The binder covers a broad surface of the flagellar assembly factor FliW from Clostridium botulinum: an exposed stretch of backbone, the hydrophobic patches beside it, and several loops rich in acidic residues. Nothing here is measured, since the structures are models and the binding effects are predictions drawn from them.

Target sequence: MKLNTKYHGCIEYEEKDVIYFQKGIPGFEELNKFIIFPVEDNEVFLVFHSIENEDIGIIVTSPFNIENNYEIQLEEEQITNLKLQDEKDALVLNTVTLDSDIDKITVNLRAPIIINIKEKIGEQIIINSDKYKVKHSLFKEEA

Starting binder: HIFRFTKESSEKSESQKIVSEKEFYRSLLKLFAIYVKDGVLSEDFLYQFLEYIENDDYKELVKELKEYIKEYLKR

Computed backbone of the complex, before any changes:
């Protein structure tokens, strides 16, 4: 199967690579099928891309490389919806916004994407906490 | 049933890519170089910024990169 992406070329994928989002994601609730592939030989930054809309691809990355104390606690309903049996079966990715102004290159730490890698299902959740920012700068001036 | 995901728990997962601070900044700079299009970060300037990363000078990297982009966009 082939996907002609707007910015990342032609991507070949198999049915087993497709991740199902029953609720879609915020802003694209109608898109239910996504794949993940690396940005041009980059293992740290990935593309989270719809296979239903060639224009919809979002840069994502692990929040654990950005914020050492980042913590997500899932509630019982979320665990059930994701069919999670073990914490190690979850993949956590957060969306990145790119800009020519490096101060505007941010990651959304408030809305992680949680994927059950065994079941190939996912959900983007909202953390109800002021601890994390929607626009967390990636090029940080302070340690 | 409460599941907690932290850096420590994620290091046990084969699917979660956890990298060093140095590798993270290299990857981030490469991503930015692709995004800003041909010519903004020539090979020579990219090597200069990578050297800050190799020396763990991340504050200097951010400072110098901001100034470089600011001056480039004035043109």
């Amino acid at each position: 199967m082939k996907l002609n992406t707007k910015y990342h070329g032609c991507i070949e994928y198999e049915e087993k690579d497709v991740i199902y989002f029953q609720k879609g994601i915020p802003g694209f609730e109608e898109l239910n099928k996504f794949i993940i592939f690396p940005v041009e030989d980059n293992e740290v930054f990935l593309v989270f891309h719809s296979i239903e809309n060639e224009d919809i691809g979002i840069i994502v990355t692990s929040p654990f490389n950005i914020e050492n104390n980042y913590e997500i606690q899932l509630e019982e309903e979320q665990i059930t919806n994701l069919k999670l049996q073990d914490e190690k079966d979850a993949l956590v990715l957060n969306t990145v916004t790119l800009d020519s102004d490096i101060d505007k290159i941010t990651v959304n730490l408030r809305a992680p994407i949680i994927i059950n890698i065994k079941e190939k299902i996912g959900e983007q959740i909202i953390i109800n906490s002021d601890k994390y920012k929607v626009k967390h700068s990636l090029f940080k001036e302070e340690a | 049933h409460i599941f907690r995901f932290t850096k420590e728990s994620s290091e046990k997962s084969e699917s979660q890519k956890i990298v060093s601070e140095k590798e993270f900044y290299r990857s981030l700079l490469k991503l930015f170089a692709i995004y800003v299009k041909d010519g903004v970060l020539s090979e020579d300037f990219l090597y200069q910024f990578l050297e800050y990363i190799e020396n763990d000078d991340y504050k200097e990297l951010v400072k110098e990169l901001k100034e470089y982009i600011k001056e480039y966009l004035k043109r």

Each mutant is compared with the template, meaning the best design so far.

### Mutant 1: R4H/F24I

R4H/F24I is predicted to bind far worse. Binder Phe24 lies against target Val44, Phe45, Asn65 and Ile66, whereas isoleucine reaches only Asn65. His4 also reduces a salt bridge with target Glu71 to a hydrogen bond. Lost hydrophobic packing is a likely cause, though the pair does not separate the effects.

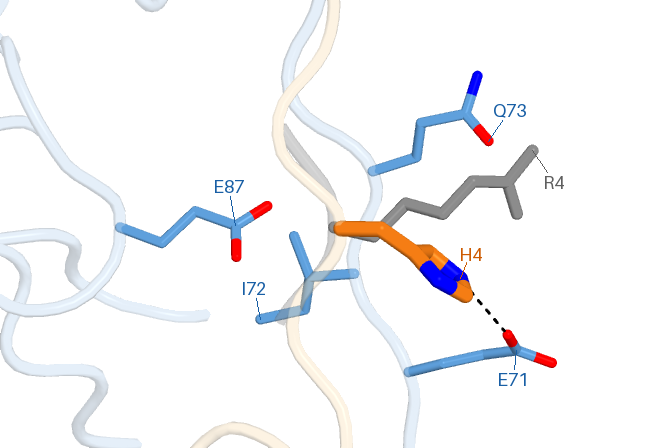
R4H beside target Glu71 and Gln73, with the old side chain gray, the new one orange and target residues blue. The close-ups each come from a single predicted structure, whose polar contacts are dashed; the discussion ignores those that don't recur across predictions.

### Mutant 2: T6K/L31Y

T6K/L31Y probably weakens predicted binding and is dropped. Binder position 6 still touches target Glu71, while Tyr31 keeps leucine's contacts with target Val39, Phe45 and Leu98 and adds Ile59. This greasy patch may dislike the extra bulk or the hydroxyl.

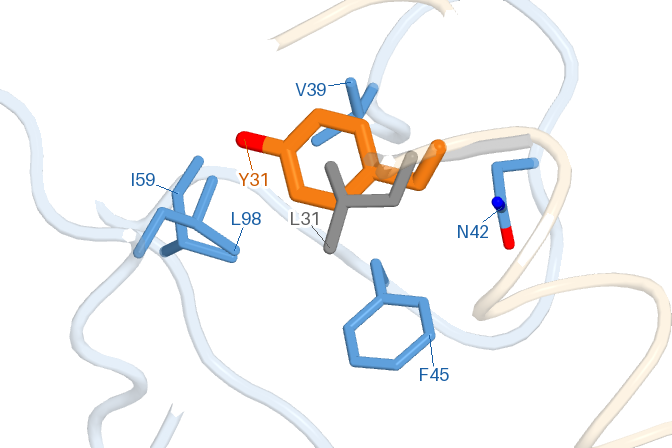
L31Y among target Val39, Phe45, Ile59 and Leu98.

### Mutant 3: R4T

With R4T, predicted binding is about the same. Threonine gives up the salt bridge but still rests against target Glu71 and Gln73. The charge pair therefore looks dispensable, which points to F24I as the larger problem in the first mutant.

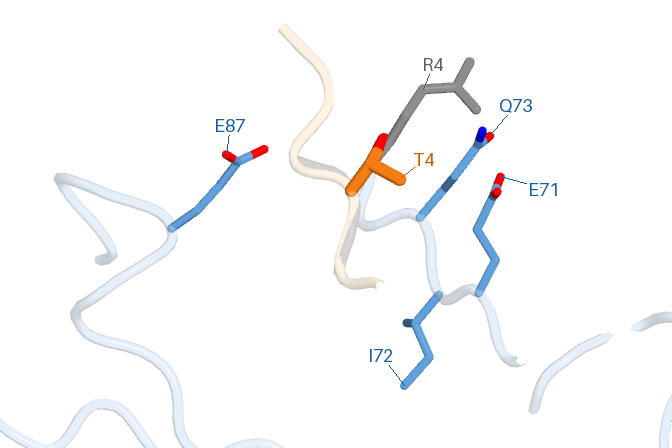
R4T near target Glu71, Gln73 and Glu87.

### Mutant 4: F45V

F45V is predicted to bind better and becomes the template. This is the binder's own position 45, in helix 3, where neither side chain makes a consistent target contact at this stage. The contacts do not explain the gain.

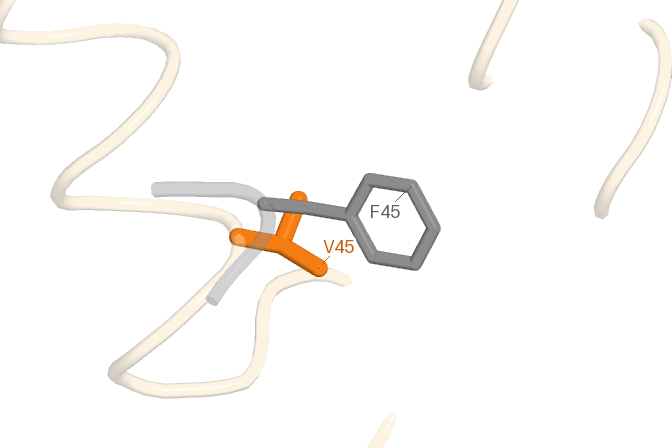
F45V, with no target residue near enough to draw.

### Mutant 5: I2K

I2K leaves predicted binding essentially unchanged. In the binder's N-terminal loop, Ile2 leans on target Gln73, while lysine only grazes Gln73, Ile79 and Glu87. That packing seems to matter little.

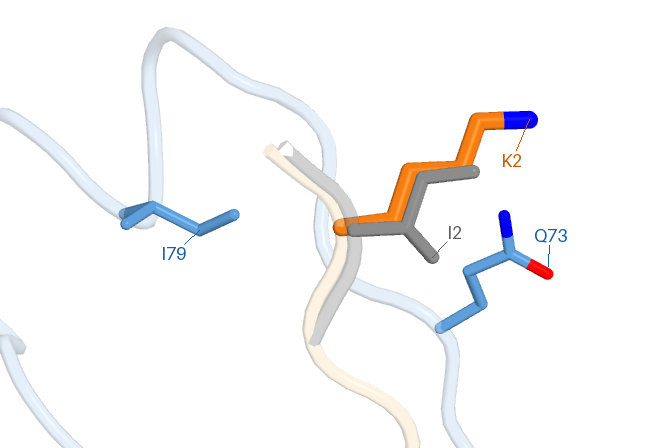
I2K beside target Gln73 and Ile79.

### Mutant 6: I2K/S15A

The I2K/S15A mutant is predicted to bind about as well as the template. Binder Lys2 again makes little contact. Ala15, in a binder loop, keeps serine's contact with target Ile117 and adds Leu91, with no evident net benefit.

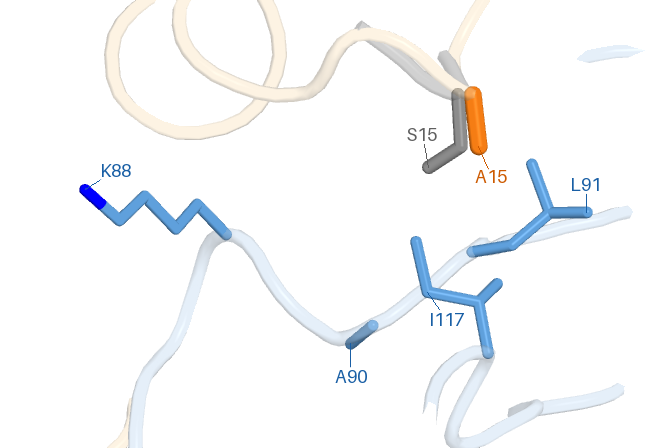
S15A near target Leu91 and Ile117.

### Mutant 7: L65F

L65F is predicted to weaken binding sharply. In binder helix 4, either side chain touches target Ile102 and Phe139, but with the ring present, binder Phe32 and Val62 lose contact with Phe139. The larger residue may be disturbing its neighbours' packing.

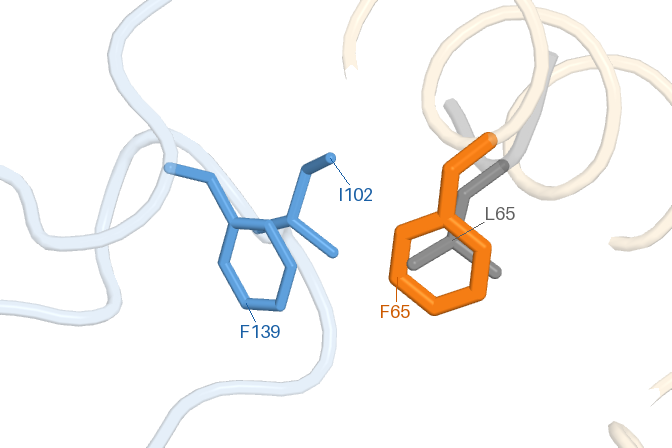
L65F beside target Ile102 and Phe139.

### Mutant 8: T6V

Predicted binding holds steady with T6V. Valine is shaped much like threonine and sits against target Glu71 from the same loop position, suggesting that the hydroxyl is unnecessary.

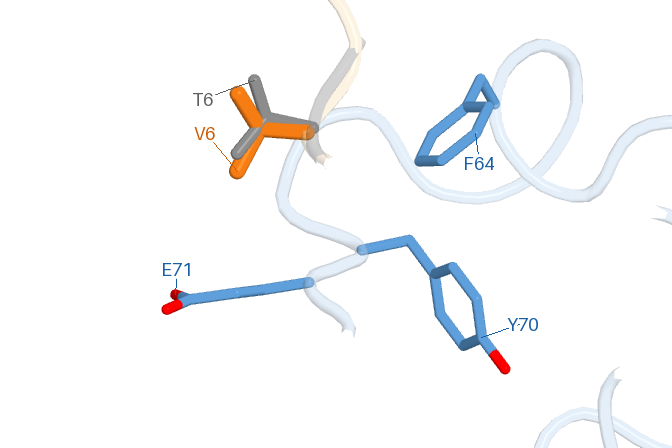
T6V near target Phe64, Tyr70 and Glu71.

### Mutant 9: F3H

F3H makes no real difference to predicted binding. Binder His3 loses phenylalanine's packing along target Leu84 to Glu87, keeps Ile79 and the backbone hydrogen bond with Leu74, and gains a hydrogen bond to Glu76. The polar contact may offset the lost packing.

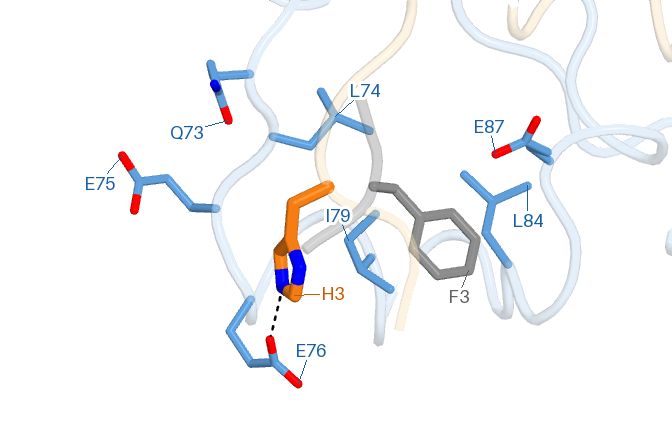
F3H among target Leu74, Glu76 and Ile79.

### Mutant 10: S15A/K59D

S15A/K59D is predicted to bind about the same. Binder Ala15 stays on target Ile117, while position 59 in helix 4 shifts from target Ala143 to Glu142. The aspartate hydrogen-bonds to that glutamate's backbone but sits near its negative charge, so the effects may cancel.

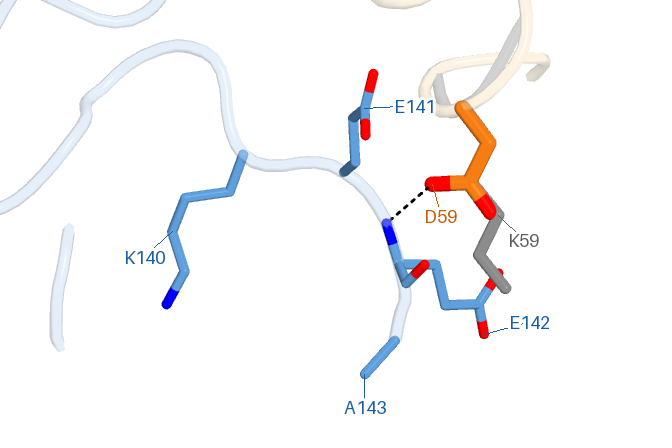
K59D near target Glu141, Glu142 and Ala143.

### Mutant 11: Y35V

Y35V neither strengthens nor weakens predicted binding appreciably. From binder helix 2, valine still reaches target Leu98 and Asp99, so those contacts apparently do not require a ring.

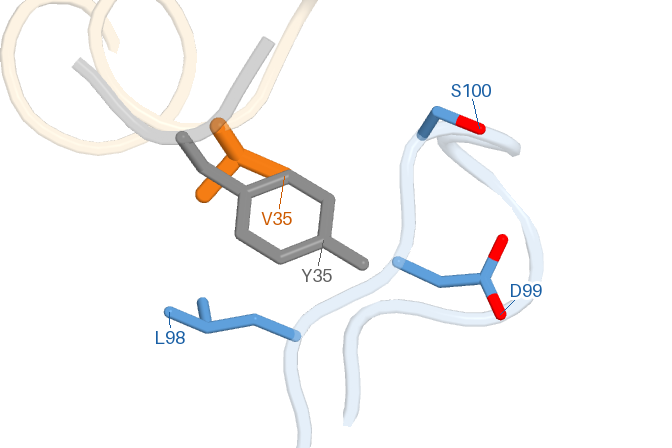
Y35V beside target Leu98, Asp99 and Ser100.

### Mutant 12: S10A/Y25F

S10A/Y25F is predicted to bind slightly better, and both mutations join F45V in the template. Binder position 10 remains against target Phe64, and position 25 still only brushes target Leu138 and Lys140. Alanine favors a helix and may suit the aromatic neighbour better than serine does, but either mutation could be responsible.

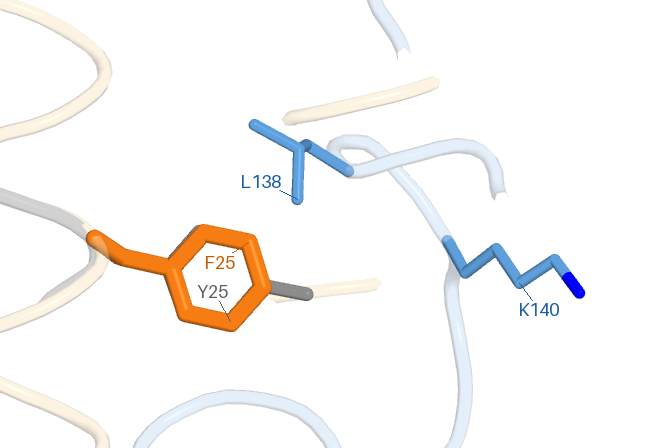
Y25F near target Leu138 and Lys140.

### Mutant 13: L41F

For L41F, the prediction is roughly unchanged binding. Neither leucine nor phenylalanine in this binder loop touches the target consistently here, which may be why the extra bulk is tolerated.

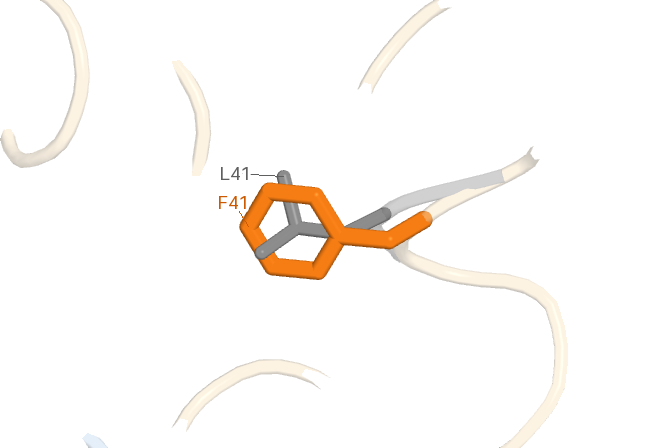
L41F, with no target residue close enough to show.

### Mutant 14: K7G

K7G is predicted to bind much worse. Lys7, in binder helix 1, lies against target Phe64 and hydrogen-bonds to Asn68, whereas glycine hardly reaches either. Binder Phe5 also loses its packing against target Ile72 and Leu74. Glycine may both remove an anchor and loosen the helix, unsettling the adjacent loop.

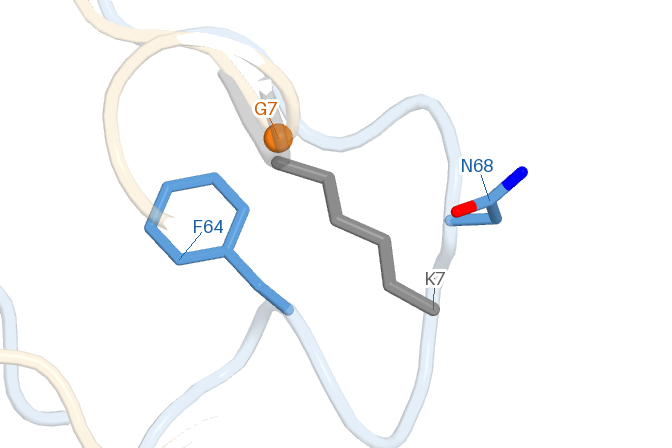
K7G beside target Phe64 and Asn68.

### Mutant 15: K17Y

K17Y is predicted to strengthen binding slightly and is carried forward. This binder strand residue loses its packing and salt bridge with target Glu43 but keeps its backbone hydrogen bond to Asn65. Tyrosine adds no contact of its own, so the gain may be indirect: helix 2 contacts shift, with binder Phe24 reaching target Leu138 and binder Leu31 reaching target Ile59, although others are lost.

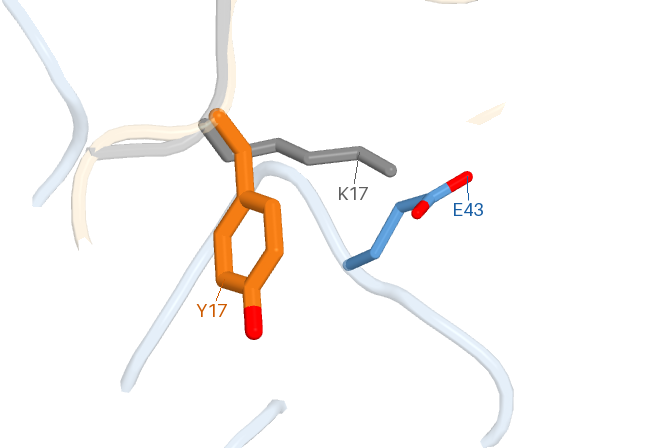
K17Y near target Glu43.

### Mutant 16: D38K

D38K leaves predicted binding about level. Aspartate and lysine both touch target Tyr7 from binder helix 2, and neither forms a salt bridge, so charge seems unimportant here.

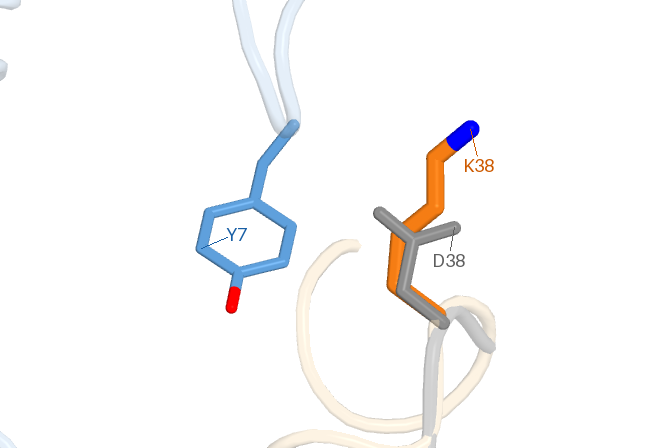
D38K beside target Tyr7.

### Mutant 17: F3I/I34L

F3I/I34L is predicted to bind better, and both mutations are kept. Binder Ile3 retains the backbone hydrogen bond with target Leu74 and now packs against that residue too, keeping Ile79 while giving up Leu84 and Gln85. Binder Leu34, like the isoleucine before it, only skims the target around Val39 and Glu40. A better aliphatic fit at position 3 is plausible, but neither mutation is tested alone.

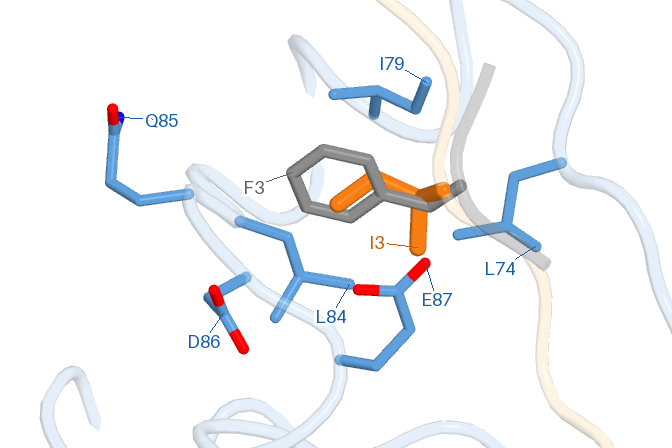
F3I among target Leu74, Ile79, Asp86 and Glu87.

### The resulting design

The best design is mutant 17, which carries F3I/S10A/K17Y/Y25F/I34L/F45V and is predicted to bind far better than the starting binder.

Final sequence: HIIRFTKESAEKSESQYIVSEKEFFRSLLKLFALYVKDGVLSEDVLYQFLEYIENDDYKELVKELKEYIKEYLKR

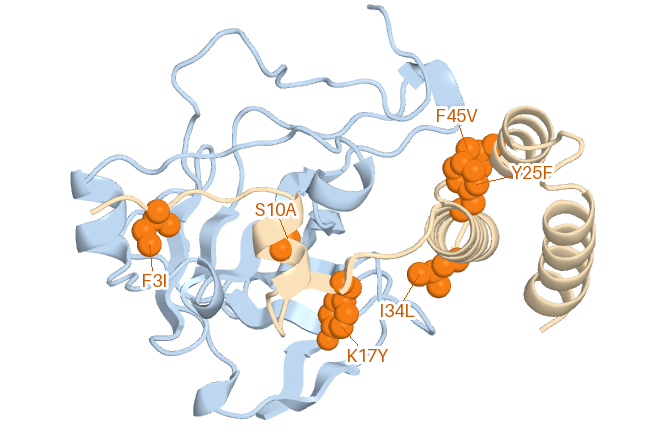
The final complex, with the target pale blue, the binder pale orange and side chains that differ from the start as orange spheres.

### What FliW wants from a binder

The predictions favor an N-terminal loop that pairs its backbone with target Ile72 and Leu74, with binder Phe5 packed among hydrophobic residues. Position 3 accepts several side chains, with isoleucine in the best design. Around target Phe64, they favor binder Lys7, which offers both an aliphatic stem and a hydrogen-bonding tip, alongside a small residue at position 10. The backbone at binder positions 17 and 19 holds target Asn65.

Helix 2 supplies much of the hydrophobic contact. The favored arrangement places aromatic Phe24 and aliphatic Leu28 and Leu31 around target Phe45. Target Ile102 and Phe139 are also covered, initially with help from helix 4 but in the final model by helix 3, including binder Val45, Phe49 and Tyr52. The exact geometry there is therefore less certain.

The changes to avoid, going by the predictions, are glycine at position 7 and phenylalanine at 65. Paired mutations also cast suspicion on isoleucine at 24 and, more tentatively, tyrosine at 31. The salt bridges to target Glu71 and Glu43 appear expendable, so well-fitted packing and backbone hydrogen bonds look like the features to preserve first.